# Mutating an antibody Fv against ribosomal protein bS6

The target was bS6, a protein of the small ribosomal subunit, from Candidatus Nealsonbacteria. The modelled site centered on a helix rich in glutamate and lysine, with hydrophobic side chains among the charges and loops on either side.

Target sequence: MKNYQLAVLADPDIVDESAEEIKNKIIASVQNEGGLVISSSKTEKRKLGHPIKGKISAFFFALDISFDPKKISQIKSNLNSEKSILRCMIIIKEMTEERPGKIEAPQKDPEEKKVELEKMDEKIDEILQ

Starting Fv: VH: QVQLVQSGAEVKKPGASVKVSCKASGYTFEKYYMHWVRQAPGQRLEWMGDIFGSPSFVGYNQKFKGRVTITRDTSASTAYMELSSLRSEDTAVYYCARNDKLSLDSWGQGTLVTVSS VL: DIVMTQSPLSLPVTPGEPASISCRSRQSLLNSNGDNLLAWYLQKPGQSPQLLIYKASNRASGVPDRFSGSGSGTDFTLKISRVEAEDVGVYYCFQSNQYPVTFGGGTKLEIK

Computed backbone of the complex, before any changes:
């Protein structure tokens, strides 16, 4: 089990209620495959920074999940095959555990972690305006 | 102005299948989920499943796993529900209903399916 | 499955008097957008269900203002301020917060 963020862009031309039902269906699919939905964002209609499948806006939501890394690509593939899904993105979420009485393995420099997080934020901002 | 018109009543024997249709009008069919709900005599309403999208997002109540198939024909604005391996306890009124406002806001007239030997 | 429990099961009412129907869910119906995904339906004799209230407190189009819904989380109430003869039927609560979506057992409202 690894932690992921599943970010979904859905067709802006569907109704708000259908976008919410899509989110709930994806939640059910994750749970049916033995995953855990840790949290979900609001479903919001947002402008895109560049067109995706000819659309300049999309319904956006994100799910924080714990899921089997062997199965995660199948979820992405299934979602990307749906006409109403413009894009599905998987973002790996790492958790750093602090331990008392440290035995430290090599880890990223704090500046490298900061740059990595900023790159992720910039990708999201490029998709969303 | 939203209208859902279902196919007529059916009498079936145990072990057969039934396919109920639901023709929609008055709205853009492909933009909304369509749900199927049944009601056995004297019983509560029971959700069977739903459909949206192309290819379809399809969900089923696990109670019916393996026996229910929900499909649609977008060009005909028509949804279908097929229930196989019918039993006497499948005697019920079967409804289609459109989701709007995260609620089932518009319902078909219902289709009585009677399963008797 | 989210179990939905209604009370009372039967509700005889004198015309002109108020009525109140309770619905409890075993799990919260509050979604991540802040909406309570609870609806109320009336099924009149021989008819399809009709939507009365959506998102716990919003009256559907064409529903008289004597119908009101309230509640949040797990406890919800439908109120009819003055019952009329046309209000006879079975009332159902419904949740759409979690699949499978589920209905309450019903409350039969009758004129006594």
């Amino acid at each position: 089990m690894k932690n992921y963020q599943l970010a979904v862009l859905a067709d802006p031309d569907i109704v708000d209620e259908s976008a919410e039902e899509i989110k709930n269906k994806i939640i059910a699919s994750v749970q049916n495959e033995g995953g855990l939905v840790i949290s979900s964002s609001k479903t919001e209609k947002r402008k895109l920074g560049h067109p995706i499948k000819g659309k300049i806006s999309a319904f956006f939501f994100a799910l924080d999940i714990s899921f089997d890394p062997k199965k995660i690509s199948q979820i992405k593939s299934n979602l990307n095959s749906e006409k109403s899904i413009l894009r599905c993105m998987i973002i790996i979420k790492e958790m750093t555990e602090e331990r008392p009485g440290k035995i430290e393995a090599p880890q990223k420099d704090p500046e490298e972690k900061k740059v990595e997080l900023e790159k992720m934020d910039e990708k999201i901002d490029e998709i969303l305006q | 102005q939203v209208q859902l018109v279902q196919s007529g009543a059916e009498v079936k024997k145990p072990g057969a299948s039934v396919k109920v249709s639901c023709k929609a009008s008055g709205y853009t069919f492909e933009k909304y989920y369509m749900h199927w709900v049944r009601q056995a005599p004297g019983q509560r309403l029971e959700w069977m499943g739903d459909i949206f999208g192309s290819p379809s997002f399809v969900g089923y109540n696990q109670k019916f796993k393996g026996r229910v198939t929900i499909t649609r024909d977008t060009s005909a604005s028509t949804a279908y529900m097929e229930l196989s391996s019918l039993r006497s306890e499948d005697t019920a009124v079967y409804y289609c209903a459109r989701n709007d406002k995260l609620s089932l806001d518009s319902w078909g007239q219902g289709t009585l399916v009677t399963v008797s030997s | 499955d989210i179990v939905m429990t209604q009370s009372p099961l039967s509700l005889p009412v004198t015309p002109g008097e108020p009525a109140s129907i309770s619905c409890r869910s075993r799990q919260s119906l509050l979604n991540s957008n802040g909406d309570n995904l609870l609806a109320w339906y009336l099924q009149k004799p021989g008819q399809s269900p009709q939507l009365l209230i959506y998102k716990a407190s919003n009256r559907a189009s064409g529903v008289p203002d004597r119908f009101s819904g309230s509640g949040s989380g797990t406890d919800f109430t439908l109120k009819i301020s003055r019952v009329e003869a046309e209000d006879v039927g079975v009332y159902y609560c419904f949740q759409s917060n979690q699949y499978p979506v589920t209905f309450g057992g019903g409350t039969k409202l009758e004129i006594k």

The prefixes H: and L: mark the antibody's heavy and light chains, and unprefixed residues belong to the target. Numbering runs sequentially along each chain and follows no antibody scheme. All structures and changes in binding were computed, not measured. Each candidate was built on the best design so far, called the reference, and compared with it.

## H:Tyr32Glu

H:Tyr32, in CDR-H1, rested against Val15. Per the model, binding moved sharply downward when it became glutamate.

The candidate could not be placed reliably on the target. A carboxylate probably made a poor partner for valine, especially in a stretch that also held the acidic Asp13 and Glu17. The starting design remained the reference.

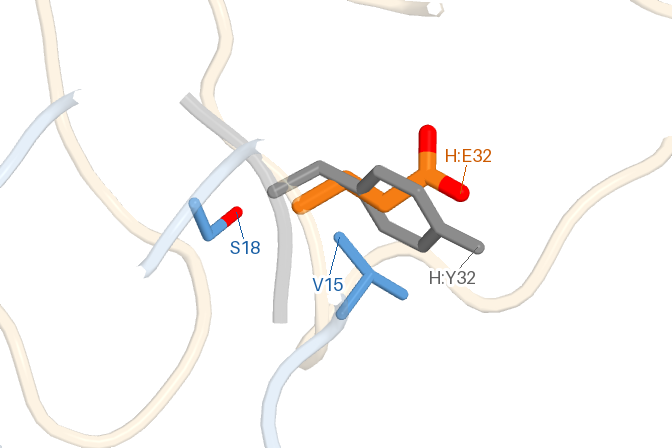
H:Tyr32Glu beside Val15 and Ser18, with the old side chain gray, the new one orange and target residues blue. Each close-up shows one of several predicted models, with close polar atoms joined by dashes; the text goes by what most predictions agree on, which may be fewer bonds.

## L:Asn97Thr

L:Asn97, in CDR-L3, only grazed Asn24. The predicted outcome of placing threonine there was a loss of binding, and the mutation was dropped.

Threonine grazed Asn24 too. Elsewhere, L:Ser32 settled against Ser40, and H:Lys31 lost its packing with Asp13. These small shifts did not clearly explain the loss.

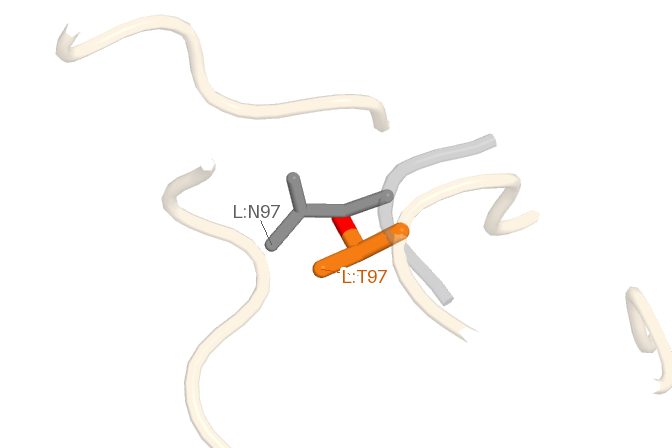
L:Asn97Thr, with no target residue near enough to be drawn.

## H:Ser56Asn and L:Tyr99Leu

H:Ser56, in CDR-H2, brushed Glu82, while L:Tyr99, in CDR-L3, lay across Asn24 and Lys25. Incorporating asparagine and leucine, respectively, greatly reduced predicted affinity, so neither was kept.

No dependable binding geometry emerged. Losing the broad tyrosine ring against the helix seemed the likelier cause, although neither mutation was tried alone.

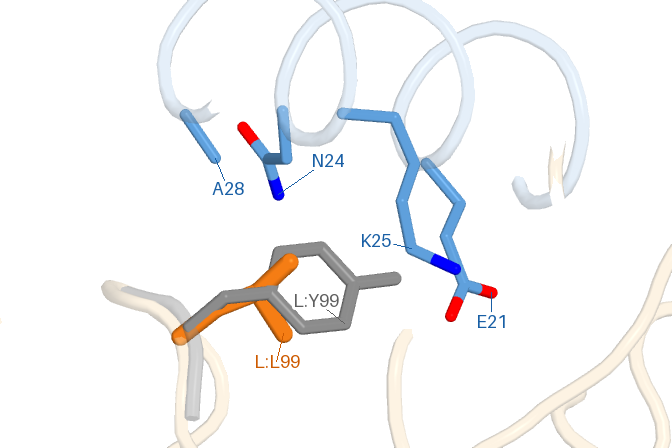
L:Tyr99Leu with Glu21, Asn24, Lys25 and Ala28.

## H:Phe52Leu and H:Leu102Phe

H:Phe52, in CDR-H2, contacted Ile14, Ser18 and Ile22, and H:Leu102, in CDR-H3, leaned on Glu17 and Glu20. Exchanging their side chains improved modelled binding, and this candidate became the reference.

H:Leu52 retained only Ile14, while H:Phe102 kept both glutamates. H:Lys31 now reached Ile14 and H:Tyr33 reached Ile22, though hydrogen bonds to the backbones of Asp13 and Lys83 disappeared. The smaller leucine may have let its neighbors settle closer, or the new ring may have better covered the glutamates' methylene groups.

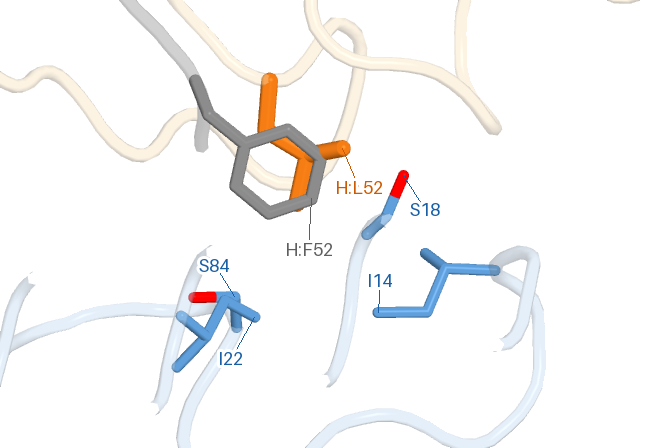
H:Phe52Leu among Ile14, Ser18, Ile22 and Ser84.

## H:Tyr32Leu and H:Asn99Arg

H:Tyr32 still touched Val15, and H:Asn99, in CDR-H3, hydrogen-bonded to Glu21. With leucine and arginine in their places, computed binding fell below that of the reference, which stood.

Leucine preserved the Val15 contact, and arginine formed salt bridges with Glu17 and Glu21. However, H:His35 lost its hydrogen bond to Glu21, and the recently gained packing on Ile14 and Ile22 vanished. Accommodating arginine's bulk may have cost more than its salt bridges returned.

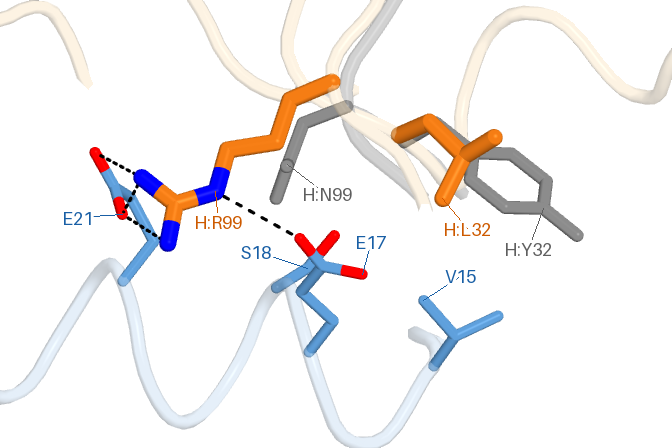
H:Asn99Arg and H:Tyr32Leu with Val15, Glu17, Ser18 and Glu21.

## H:Leu52Gln and H:Phe57Tyr

In CDR-H2, H:Leu52 touched Ile14, and H:Phe57 sat among Ile22, Lys25, Glu82 and Ser84. The predicted result of substituting glutamine and tyrosine was a large loss, leaving the reference unchanged.

The model found no convincing complex. Both mutations added polar groups near isoleucines, where shedding water probably went unrewarded.

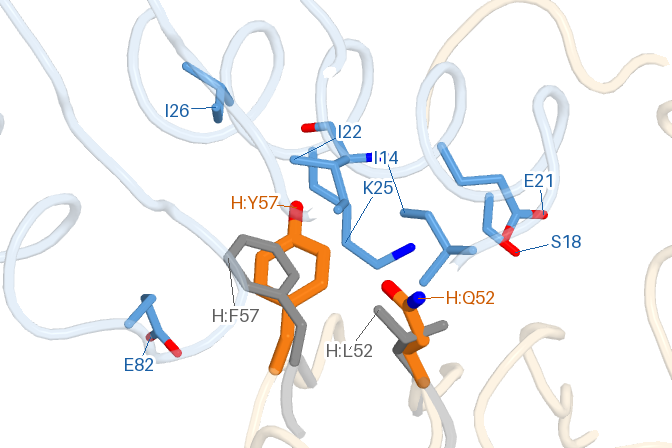
H:Phe57Tyr and H:Leu52Gln laid onto the reference's pose, near Ile14, Ile22, Lys25 and Glu82.

## H:Asp100Lys and L:Tyr99Arg

H:Asp100, in CDR-H3, sat near the similarly charged Glu17, and L:Tyr99 covered Asn24 and Lys25. Introducing lysine and arginine cut expected affinity steeply, and the pair was discarded.

The antibody's placement became uncertain. Lysine might have relieved a repulsion, but arginine replaced an aromatic ring with a positive charge beside Lys25. Together with the earlier leucine variant, this suggested, without proving, that L:Tyr99 mattered.

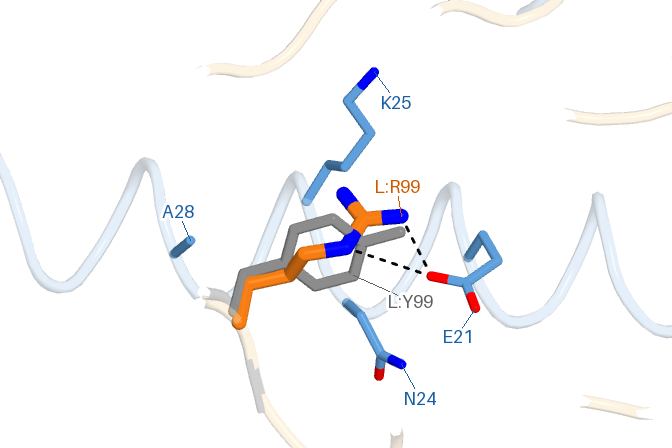
L:Tyr99Arg with Glu21, Asn24, Lys25 and Ala28.

## H:Tyr33Phe

H:Tyr33, in CDR-H1, lay along Ser18, Glu21, Ile22 and Lys25. Removing its hydroxyl improved predicted binding, making this candidate the reference.

Phenylalanine kept the same partners, while L:Asn33 lost its packing against Lys42. The contacts offered no clear explanation, though the hydroxyl may have been costly to bury.

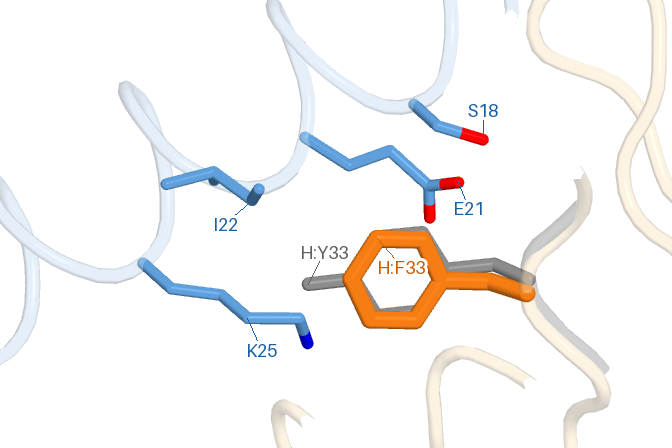
H:Tyr33Phe against Ser18, Glu21, Ile22 and Lys25.

## H:Phe33Gln and H:Asn99Met

H:Phe33 now spanned that helical face, and H:Asn99 both touched and hydrogen-bonded to Glu21. After their mutation to glutamine and methionine, modelled binding dropped far below that of the reference, which was retained.

Both new side chains packed only against Glu21, and contacts rearranged around CDR-H2. The likely costs were the ring's wide coverage and asparagine's hydrogen bond, which methionine could not donate.

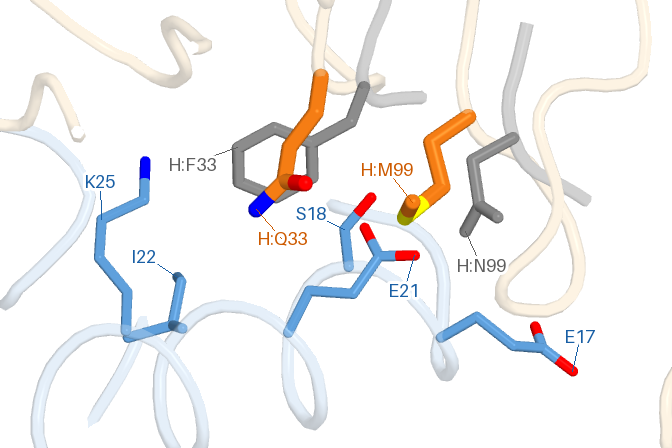
H:Phe33Gln and H:Asn99Met with Glu17, Ser18, Glu21, Ile22 and Lys25.

## H:Asp50Lys and H:Leu52Gly

H:Asp50, in CDR-H2, lay near the like charge of Glu21 but formed a salt bridge with Lys25, while H:Leu52 contacted Ile14. The computed outcome for lysine and glycine was a heavy loss, and neither was carried forward.

The antibody adopted a different pose, in which neither residue held a consistent contact. Reversing the charge facing Lys25 while deleting a hydrophobic side chain probably undermined the original fit.

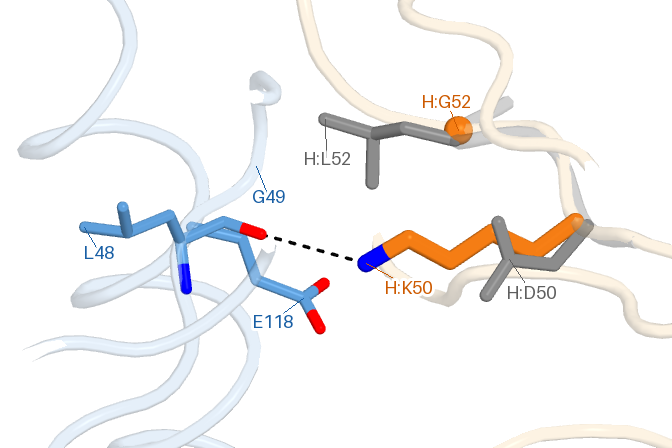
H:Asp50Lys and H:Leu52Gly, with the reference laid onto the candidate's pose, near Leu48, Gly49 and Glu118.

## H:Phe57Leu and L:Ser32Asp

H:Phe57 touched Ile22, Lys25, Glu82, Ser84 and Ile85. L:Ser32, in CDR-L1, skimmed Glu20, Lys23, Ser41 and Lys42. Incorporating leucine and aspartate left predicted affinity about the same, so the reference stayed.

Leucine gave up Ser84 and Ile85. Aspartate made a salt bridge with Lys23 and a hydrogen bond with Ser40, but approached the negative Glu20. These gains and costs may have cancelled.

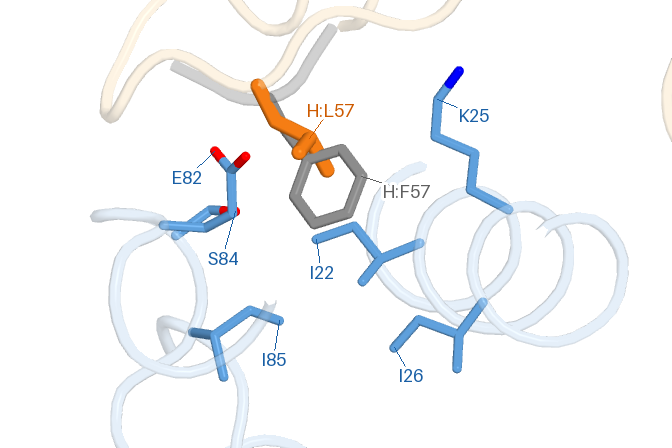
H:Phe57Leu among Ile22, Lys25, Ile26, Glu82, Ser84 and Ile85.

## H:Ser103Ala and L:Leu37Gln

Neither H:Ser103, in CDR-H3, nor L:Leu37, in CDR-L1, made lasting contact with the target. Changing them to alanine and glutamine improved computed binding, and both entered the reference.

Alanine still had no regular partner, and glutamine only brushed Glu20 and Asn24. Elsewhere, the backbones of H:Pro55 and H:Ser56 gained hydrogen bonds to Ser84, as did L:Ser32 to the Ser41 backbone. The benefit was plausibly indirect, through loop positioning, and could not be assigned to either mutation.

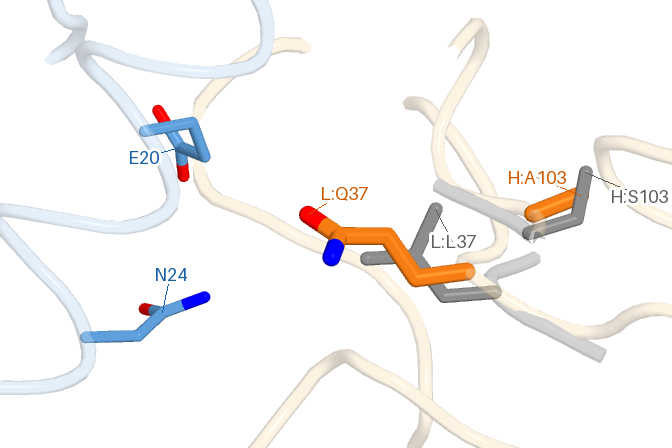
L:Leu37Gln and H:Ser103Ala with Glu20 and Asn24.

## H:Phe57Leu and H:Val58Thr

H:Phe57 bridged the helix and the loop carrying Ser84, while its neighbor H:Val58 had no stable target contact. Per the model, leucine and threonine moved binding downward, and both were set aside.

Leucine again lost Ser84 and Ile85, and threonine scarcely reached Lys25. The new hydrogen bonds to Ser84 and Ser41 also disappeared. Perhaps nothing here offset the missing ring as L:Asp32 might have done earlier.

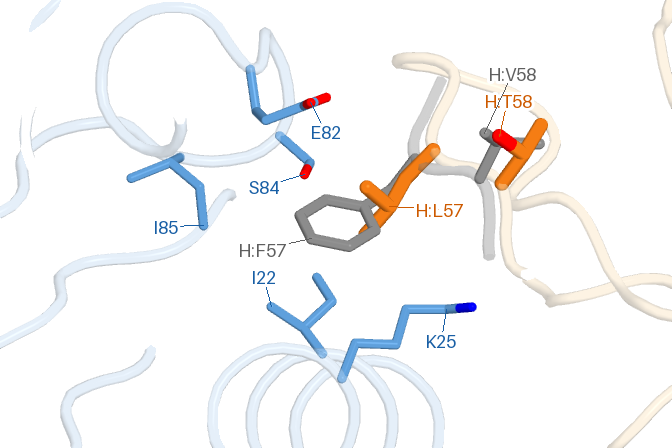
H:Phe57Leu and H:Val58Thr with Ile22, Lys25, Glu82, Ser84 and Ile85.

## H:Phe57Leu and L:Asn97Thr

H:Phe57 held the same bridging position, and L:Asn97 now hydrogen-bonded to Asn24 through its backbone. Against the reference, the predicted outcome for leucine and threonine was a loss, so neither was adopted.

Threonine kept that bond. Leucine added a backbone hydrogen bond to Lys25 but again fell short of Ser84 and Ile85, while H:Pro55 parted from Asp11 and Lys83. Either mutation could have contributed, since L:Asn97Thr alone had already lowered predicted binding.

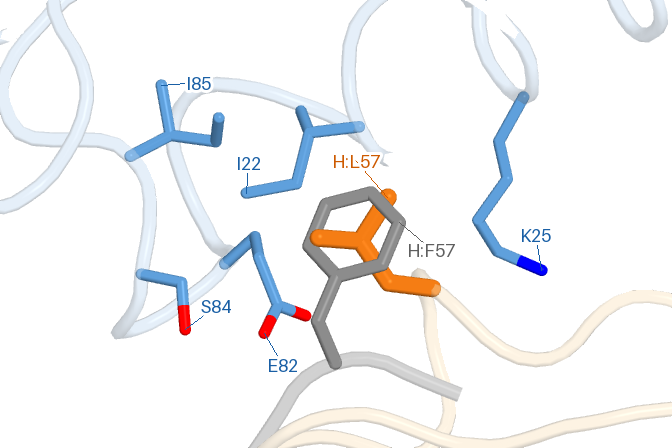
H:Phe57Leu with Ile22, Lys25, Glu82, Ser84 and Ile85.

## The resulting design

The best design carried H:Tyr33Phe, H:Phe52Leu, H:Leu102Phe, H:Ser103Ala and L:Leu37Gln. Its predicted binding was far better than the starting design's, and its interface was modelled with confidence.

Final Fv: VH: QVQLVQSGAEVKKPGASVKVSCKASGYTFEKYFMHWVRQAPGQRLEWMGDILGSPSFVGYNQKFKGRVTITRDTSASTAYMELSSLRSEDTAVYYCARNDKFALDSWGQGTLVTVSS VL: DIVMTQSPLSLPVTPGEPASISCRSRQSLLNSNGDNQLAWYLQKPGQSPQLLIYKASNRASGVPDRFSGSGSGTDFTLKISRVEAEDVGVYYCFQSNQYPVTFGGGTKLEIK

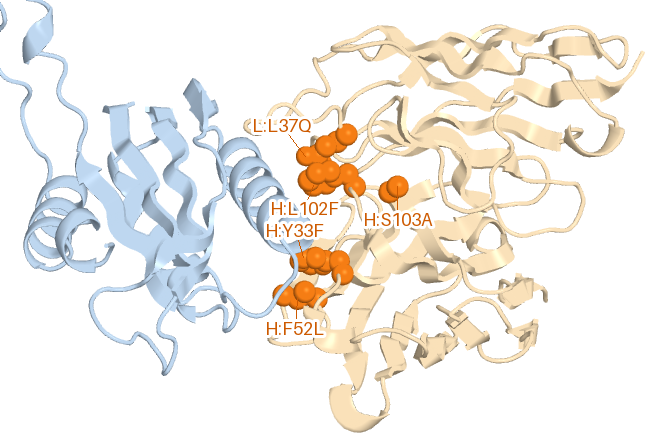
The whole final complex, with the target pale blue, the antibody pale orange and the mutated side chains as orange spheres.

## What this target wanted from a binder

The predictions favored nonpolar cover over the helix and adjoining loops: phenylalanine at H:33 and H:57 around Ile22, leucine at H:52 against Ile14, and tyrosine at H:32 on Val15. Aromatic rings at H:102, over Glu17 and Glu20, and at L:99, over Asn24 and Lys25, extended that cover. Except at H:32 and H:33, these preferences were inferred from paired mutations.

The favored polar contacts were hydrogen bonds from H:His35, H:Asn99 and L:Tyr99 to Glu21, and a salt bridge from H:Asp50 to Lys25. At the edges, the CDR-H2 backbone held Ser84, while the small polar L:Ser32 and L:Asn33 held the stretch from Ser40 to Thr43.

The predictions disfavored threonine at L:97 and candidates that put polar groups on hydrophobic contacts or removed the ring at H:33 or L:99. Despite the site's many glutamates, every candidate that added lysine or arginine, always alongside another mutation, was predicted to bind more weakly.